# Side-chain preferences of an antibody Fv against an HMA domain-containing protein

## Sequences and site

Target, an HMA domain-containing protein from a Chitinophagaceae bacterium: MKNILATLLLSFFLMGISCEKTGVTYTTEPFRVKIISEICGTAVVQIQDEVFYKYGTDGFIKEGVTYNHVFTTQFSCADLAKLQSLTANKTGLVIKIQLINSAIVEPNCVRCEATVSNAPSLFQHLSLTQDWSN

Starting antibody Fv: VH: EVQLEESGGGLVTPGGSLRLSCAASGYTIKFSAMSWVRQTPEKRLEWVAFISFDGSEKSYPDTVKGRFTISRDDAKNTLYLQMSSLQSEDTAMYYCTRRARFTMKYWGRGTTLTVSS VL: QAVVTQESALTTSPGETVTLTCRSSTGAVTNFEAVNWVQEKPDHLFTGLIGARNNLAAGVPVRFSGSLIGGKAALTITGAQTEDEAIYFCALGRNNVYVFGGGTKLTVL

Here is the predicted structure of the unmutated complex.
Amino acid sequence: MKNILATLLLSFFLMGISCEKTGVTYTTEPFRVKIISEICGTAVVQIQDEVFYKYGTDGFIKEGVTYNHVFTTQFSCADLAKLQSLTANKTGLVIKIQLINSAIVEPNCVRCEATVSNAPSLFQHLSLTQDWSN
Amino acid sequence: EVQLEESGGGLVTPGGSLRLSCAASGYTIKFSAMSWVRQTPEKRLEWVAFISFDGSEKSYPDTVKGRFTISRDDAKNTLYLQMSSLQSEDTAMYYCTRRARFTMKYWGRGTTLTVSS
Amino acid sequence: QAVVTQESALTTSPGETVTLTCRSSTGAVTNFEAVNWVQEKPDHLFTGLIGARNNLAAGVPVRFSGSLIGGKAALTITGAQTEDEAIYFCALGRNNVYVFGGGTKLTVL
Repeated sequence: MKNILATLLLSFFLMGISCEKTGVTYTTEPFRVKIISEICGTAVVQIQDEVFYKYGTDGFIKEGVTYNHVFTTQFSCADLAKLQSLTANKTGLVIKIQLINSAIVEPNCVRCEATVSNAPSLFQHLSLTQDWSN
Repeated sequence: EVQLEESGGGLVTPGGSLRLSCAASGYTIKFSAMSWVRQTPEKRLEWVAFISFDGSEKSYPDTVKGRFTISRDDAKNTLYLQMSSLQSEDTAMYYCTRRARFTMKYWGRGTTLTVSS
Repeated sequence: QAVVTQESALTTSPGETVTLTCRSSTGAVTNFEAVNWVQEKPDHLFTGLIGARNNLAAGVPVRFSGSLIGGKAALTITGAQTEDEAIYFCALGRNNVYVFGGGTKLTVL
């Protein structure tokens, strides 16, 4: 009885966390990142919350400035549309995200295959949280 | 179905010139970065040219810089490699490759260039 | 210019986990070296598996993964299958400039 109830509560919690991102699992609690550079939904982002620095790397150089606690990511088409609805220039924007275990499957998503110069090879999949712009 | 088909290889004497072509079908190259990679007779792979999706960036290793020029014609869905001042070390099977999600995911079947007297 | 070194051959069995490595003569592979893993099957059939070190290409089986281990790039096949028998090349570089390794022949018995 107790083991069955505990298992159901854990399964319900995990299902609740991923209900709007079918086919992916959140691997972290939410945290903030700043967009340092972005092209066609590919971005280098800087972690803003110290407890999450372990998910980034140091030494990204853009225009002579060194950025630490960064990783490379690629926004889903849906999340990119949310960002674009707010601003055309995403550089400097602070957003709330969660890391996810794999890319979100989007069969009709078409994007250019650009890269950010000198981007770290450390790549993380992420999604915007519901309160991403706060 | 995505397909890349190289053509234009052949036998050339040292100092000669040749243009390779890569025709794409089953998708448009308009959104893709493209590269040329060669496999030498010793079976080593060597990257020889890169072009960004919009053609604004091109890059080459020092071994071919100044002699090779990559270009794209998105209306014809075709990638090119113009080669000049060819040397015996340029003898190889030449592949075009399409970038997808940071990888050189799609490759052609290759075209052979032989440079000899 | 860097020399990129891979195991020349490895043998595994169906269902086993196998790891291929890729190292640079210039030092440890860092978080700023882009890593591509490319599979060659018979008759010069090339396909890319991994880019940006750990980003799995669409349609590639999830048993393939990329990582850094001990300053080397690594390709791991978790639960190898007979169709995974192939030659595997790594390429190390930055800003779309790459140097290929010599390739690893993987045999699955």

Heavy- and light-chain residues carry the prefixes H: and L:, and unprefixed residues belong to the target. Numbering runs sequentially along each chain and follows no antibody scheme. All structures and binding effects described here are computed, and none has been measured.

The site combines a long loop, from Val110 to His125, with strand residues including Thr42, Thr57 to Phe60, and Gln74. The heavy chain mainly covers the start of the loop, around Glu113, and the light chain its far end, around Ser121 and Phe123. Each step is compared with the parent sequence, meaning the best design up to that point.

## CDR-H1 and the light-chain hydrogen bonds

Step 1 makes the substitution H:Ala33→Tyr, and predicted affinity is lower. The alanine, in CDR-H1, only grazes Glu113, and with tyrosine the complex cannot be modelled reliably. A large ring may not fit where a methyl group sat. The starting design remains the parent sequence.

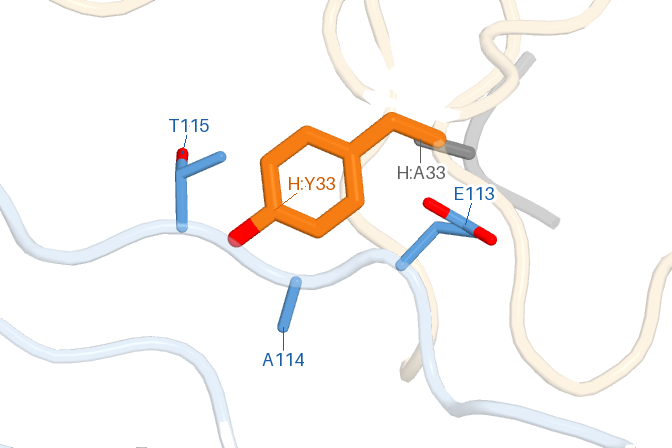
H:Ala33→Tyr, with the old side chain in gray, the new one in orange, and target Glu113, Ala114 and Thr115 in blue. These views use one predicted model apiece and draw its polar contacts as dashes; the description keeps to bonds found in a majority of the models.

With L:Asn54→Ser in step 2, the design is far inferior by the score. This CDR-L2 asparagine hydrogen-bonds to the backbone of Phe123, whereas the variant has no dependable binding geometry. Serine is also polar, but is perhaps too short to reach that backbone.

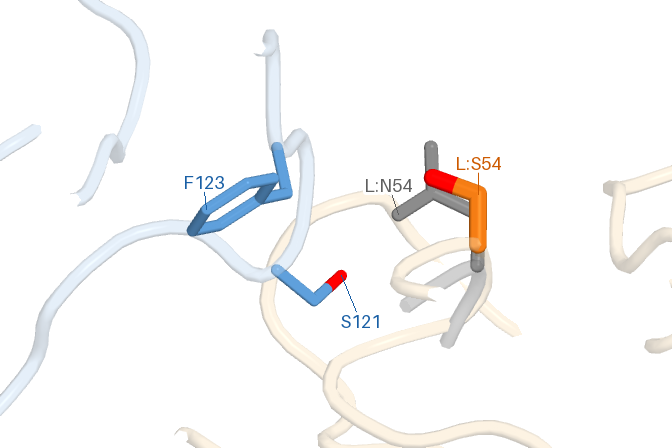
L:Asn54→Ser beside target Ser121 and Phe123.

Step 3, L:Asn31→His, gives much lower predicted affinity. In CDR-L1, the asparagine rests against Thr57 and hydrogen-bonds to it, while its main chain bonds to Ser121. The histidine variant's placement is uncertain. Its bulkier ring plausibly disturbs an arrangement that ties a target strand and the long loop to a single binder residue.

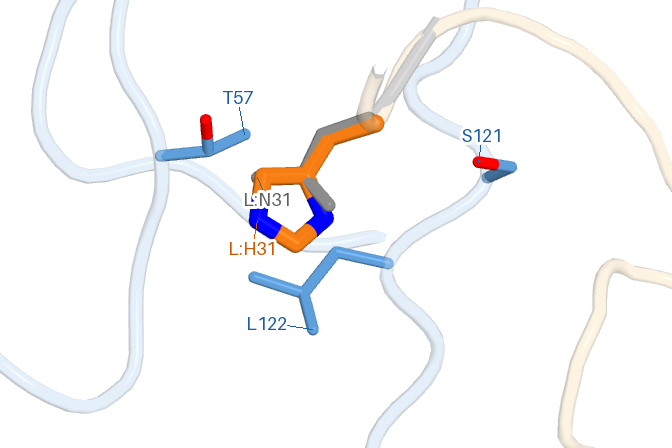
L:Asn31→His with target Thr57, Ser121 and Leu122.

## CDR-H3 near Glu113

Step 4 introduces H:Ala100→Glu, and predicted affinity is much higher. Old and new residues alike make only marginal contact with Glu113. Elsewhere, H:Phe53 gains packing against Cys40, and L:Arg53 loses its packing against Leu122. These contacts do not explain so large a gain, which could reflect an indirect effect on the shape of CDR-H3. The variant becomes the parent sequence.

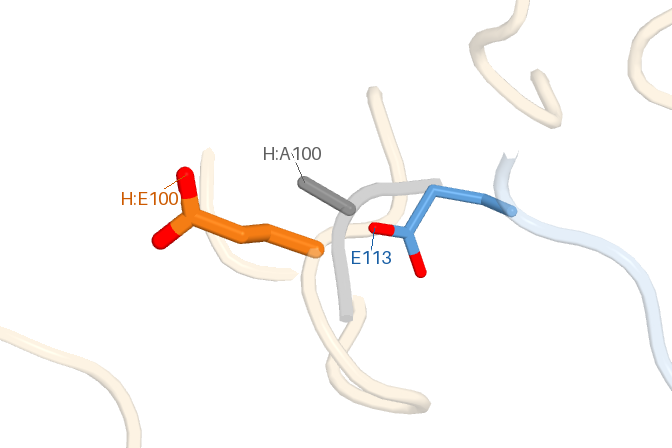
H:Ala100→Glu near target Glu113.

## CDR-L1 and CDR-L2

L:Asn55→Thr, in step 5, is far inferior by the score. In the parent sequence, the asparagine lies against Phe123 and hydrogen-bonds to His125. No trustworthy complex emerges with threonine, whose short, branched side chain may be unable to serve both roles.

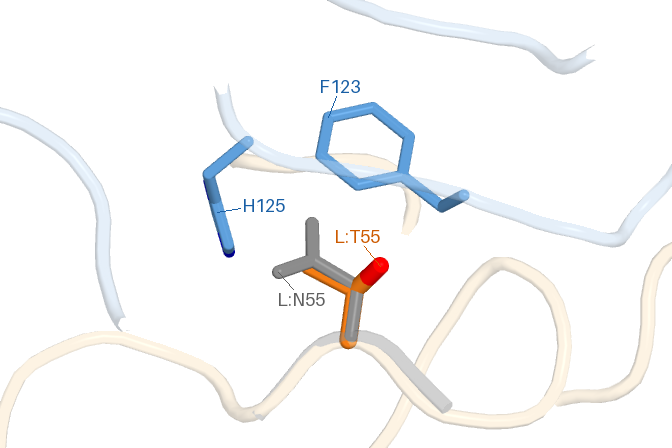
L:Asn55→Thr, laid onto the earlier design's pose, with target Phe123 and His125.

In step 6, L:Asn31→Phe leaves predicted affinity much lower. Phenylalanine has no polar group to replace the amide's bond to Thr57, and the binding mode is unresolved. Together with the histidine result, this suggests that the position accommodates rings poorly, whether polar or not.

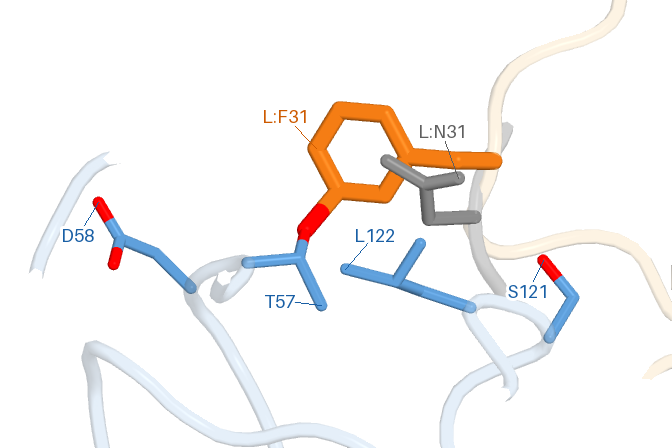
L:Asn31→Phe among target Thr57, Asp58, Ser121 and Leu122.

Step 7 tests L:Asn54→Met, which is inferior by the score. The bond to the Phe123 backbone disappears, methionine finds no lasting contact, and neighbouring L:Arg53 stops packing against Ser121. Serine offers polarity without length and methionine length without polarity, so the position appears to need both.

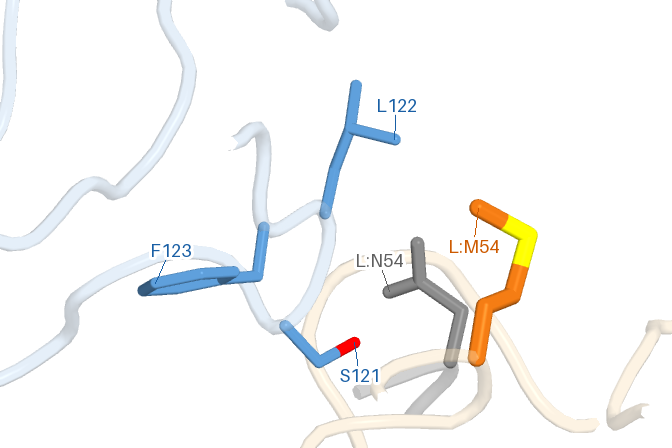
L:Asn54→Met alongside target Ser121, Leu122 and Phe123.

After L:Phe32→Leu in step 8, predicted affinity is much lower. The phenylalanine contacts Thr57, Asp58, Gly59 and Phe60 on the strand, and Ala119 and Pro120 on the loop. The leucine variant cannot be placed with confidence. A flat ring often lies well against glycine and proline, so shape probably matters here as well as hydrophobicity. None of these light-chain substitutions is kept.

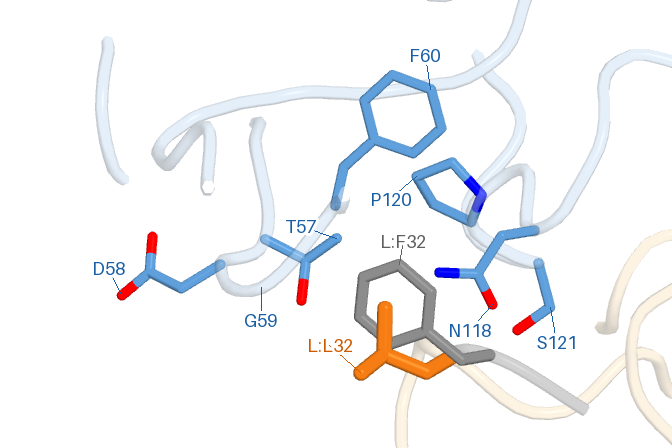
L:Phe32→Leu with target Thr57 to Phe60, Asn118, Pro120 and Ser121.

## Both chains along the long loop

Step 9 combines H:Phe53→Tyr, H:Thr103→Ile and L:Asn95→Asp, and the result is superior by the score. In CDR-H2, tyrosine preserves the aromatic packing against Cys112 and Ala114 and exchanges Cys40 for Glu113. Neither H:Thr103 nor H:Ile103 contacts the target consistently. In CDR-L3, the asparagine's hydrogen bonds to Asn118 give way to glancing contact between aspartate and Ser117 and Asn118.

Elsewhere, L:Arg53 regains Leu122, L:Phe32 loses Thr57, and L:Glu33 loses a backbone bond to Ser121. The gain cannot be assigned to any single substitution, and all three pass into the parent sequence.

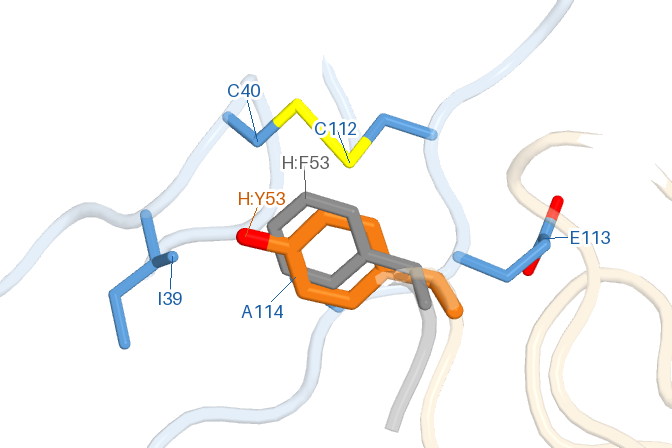
H:Phe53→Tyr with target Ile39, Cys40 and Cys112 to Ala114.

Step 10 combines H:Arg99→Trp, H:Phe102→Leu and L:Asp95→Val, and predicted affinity is much lower. H:Phe102 packs against Thr42, Thr72, Thr115 and Phe123, whereas leucine merely brushes Thr72, Glu113, Ala114 and Phe123. Tryptophan skims Glu113, as the arginine did, but no longer Thr115. Valine gains packing against Thr115, and H:Tyr53 loses Glu113. Loss of the ring at H:102 is a plausible cause, although this step does not isolate it.

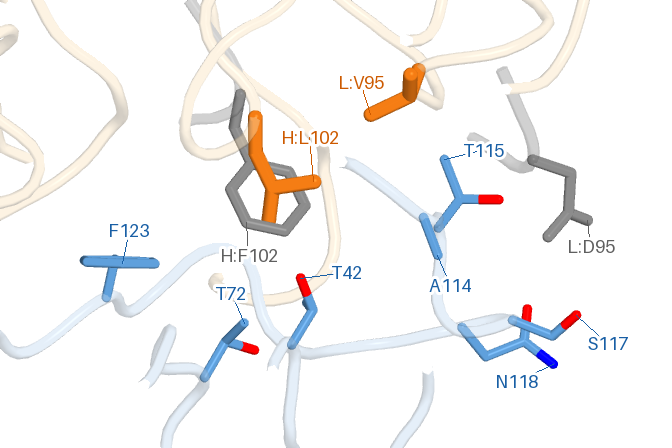
H:Phe102→Leu and L:Asp95→Val with target residues including Thr42, Thr72, Thr115, Asn118 and Phe123.

L:Thr30→Val, in step 11, proves far inferior by the score. Either residue has only slight contact with Ser121. L:Ala52 gains packing against Phe123 and L:Arg53 a hydrogen bond to Ser121, while H:Tyr53 loses Glu113 and L:Phe32 loses Asp58. These mixed shifts give no clear explanation. Because valine replaces a hydroxyl with a methyl, that hydroxyl may help to shape CDR-L1.

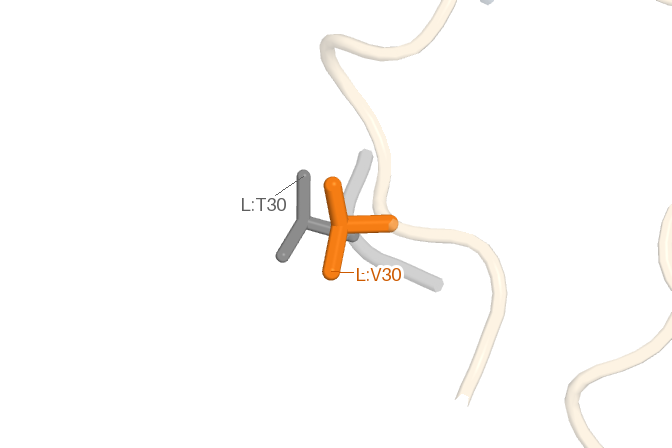
L:Thr30→Val, with no target residue near enough to be drawn.

For L:Asn55→Ser in step 12, predicted affinity is much lower. The asparagine's contacts with Phe123 and His125 give way to a poorly defined complex. As with threonine, a short hydroxyl side chain seems unable to stand in for the amide.

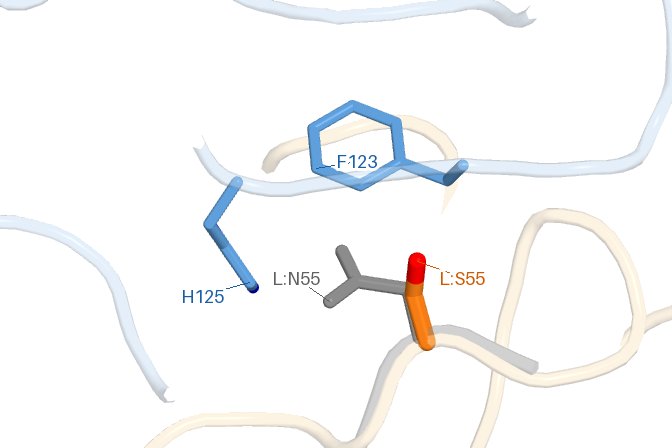
L:Asn55→Ser, superimposed on the earlier design's pose, beside target Phe123 and His125.

Step 13 joins H:Phe102→Asp, L:Phe32→Ile and L:Asn55→Tyr in a design that is far inferior by the score. It puts a charge in place of the ring beside Thr42 and Phe123, removes the ring over Gly59 and Pro120, and replaces the amide that bonds to His125. No reliable complex results, and any of the three could be responsible. The step 9 design remains the parent sequence.

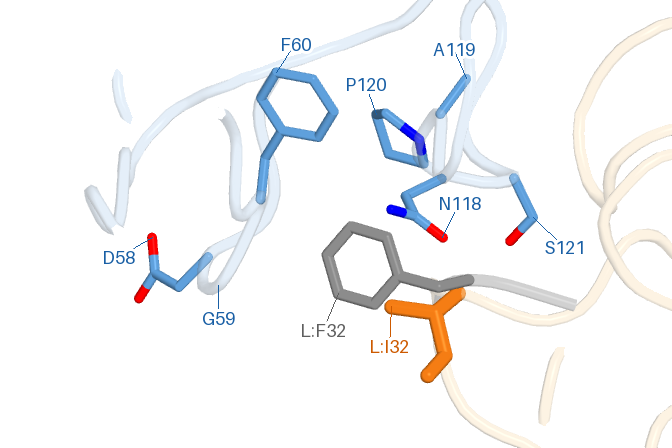
L:Phe32→Ile, laid onto the earlier design's pose, with target Asp58 to Phe60 and Asn118 to Ser121.

## CDR-H3 beside Arg111 and Glu113

Step 14 makes the substitution H:Arg101→Ser, and predicted affinity is higher. The arginine hydrogen-bonds to Gln74 and packs against target Ala103 and Arg111, bringing positive charges close together. Serine gives up that packing, keeps the Gln74 bond and the backbone bond to Glu113, and adds a hydrogen bond to Arg111. Meanwhile, L:Asn96 gains packing against Thr115, and H:Phe31 loses Val110. Trading repulsion for a hydrogen bond is the likely benefit, and serine enters the parent sequence.

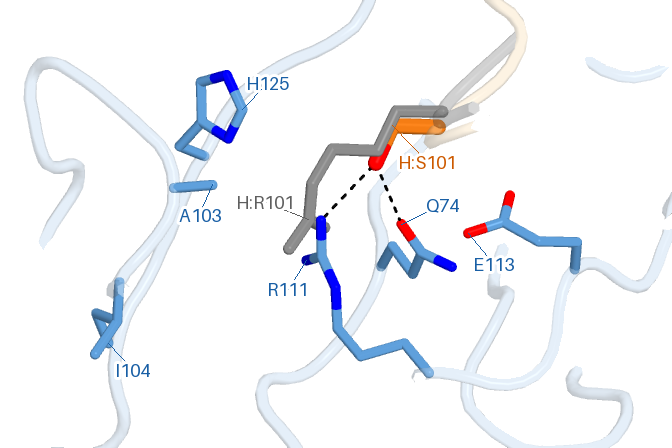
H:Arg101→Ser with target residues including Gln74, Ala103, Arg111 and Glu113.

With H:Glu100→Asn in step 15, predicted affinity is much lower. Both residues scarcely reach Glu113, but H:Ser101 loses its bond to Arg111, while L:Ala52 gains packing against Phe123. Glutamate is thus favored over both alanine and asparagine, perhaps because its charge or length helps to position the loop.

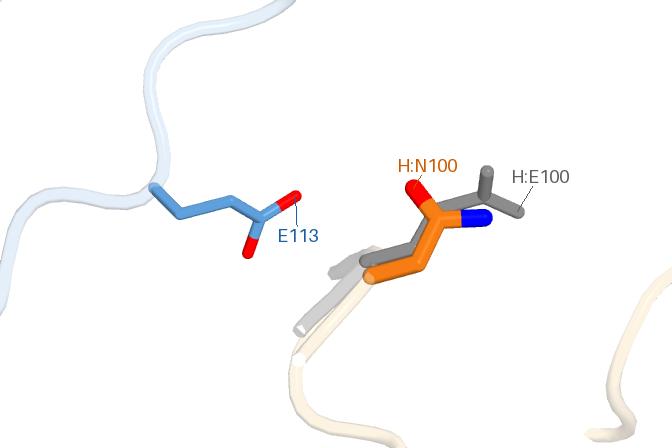
H:Glu100→Asn near target Glu113.

Step 16, H:Ser101→Asp, is inferior by the score. Aspartate forms a salt bridge with Arg111 and retains the backbone bond to Glu113. In addition, H:Arg99 gains a salt bridge with Glu113, and L:Ala52 packs against Phe123. However, the Gln74 bond is lost, and the new carboxylate sits close to that of Glu113. Between opposite target charges, either sign meets a like charge, which may explain why neutral serine outranks both arginine and aspartate.

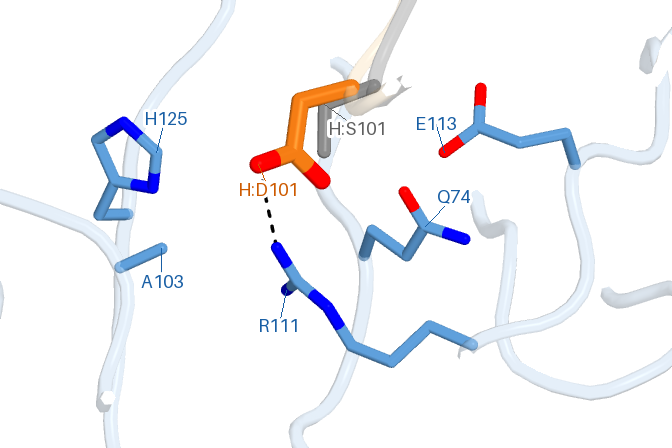
H:Ser101→Asp with target Gln74, Ala103, Arg111, Glu113 and His125.

## The interface as a whole

The best design is that of step 14, whose predicted affinity is much higher than the starting design's and whose interface is modelled confidently. It carries H:Phe53→Tyr, H:Ala100→Glu, H:Arg101→Ser, H:Thr103→Ile and L:Asn95→Asp.

Final sequence: VH: EVQLEESGGGLVTPGGSLRLSCAASGYTIKFSAMSWVRQTPEKRLEWVAFISYDGSEKSYPDTVKGRFTISRDDAKNTLYLQMSSLQSEDTAMYYCTRRESFIMKYWGRGTTLTVSS VL: QAVVTQESALTTSPGETVTLTCRSSTGAVTNFEAVNWVQEKPDHLFTGLIGARNNLAAGVPVRFSGSLIGGKAALTITGAQTEDEAIYFCALGRDNVYVFGGGTKLTVL

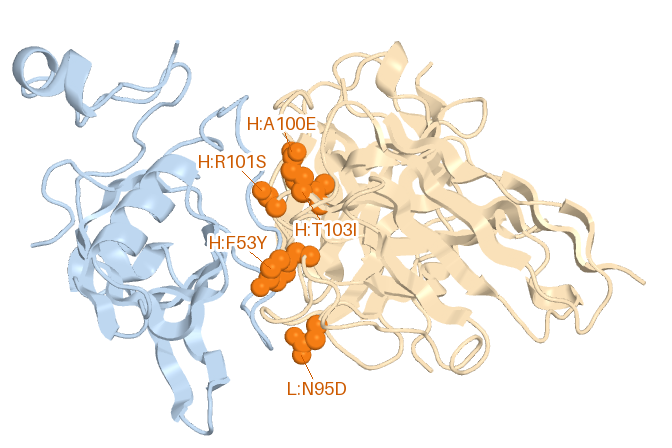
The final complex, with the target in pale blue, the binder in pale orange, and side chains that differ from the start as orange spheres.

Against this target, the predictions favor aromatic packing combined with closely fitted polar groups. L:Phe32 spans strand and loop, H:Tyr53 covers Cys112 to Ala114, and H:Phe102 meets Thr42, Thr72 and Phe123, although both heavy-chain rings are varied only in combinations. Asparagine is preferred at L:31, L:54 and L:55, where it bonds to Thr57, the Phe123 backbone and His125, respectively. A small, neutral hydrogen-bonding side chain suits H:101. Glutamate at H:100 and threonine at L:30 are favored despite having little direct contact.

The predictions disfavor rings at H:33 and L:31, an aliphatic replacement for L:Phe32, short hydroxyl side chains in place of the CDR-L2 amides, methionine at L:54, and a charge of either sign at H:101.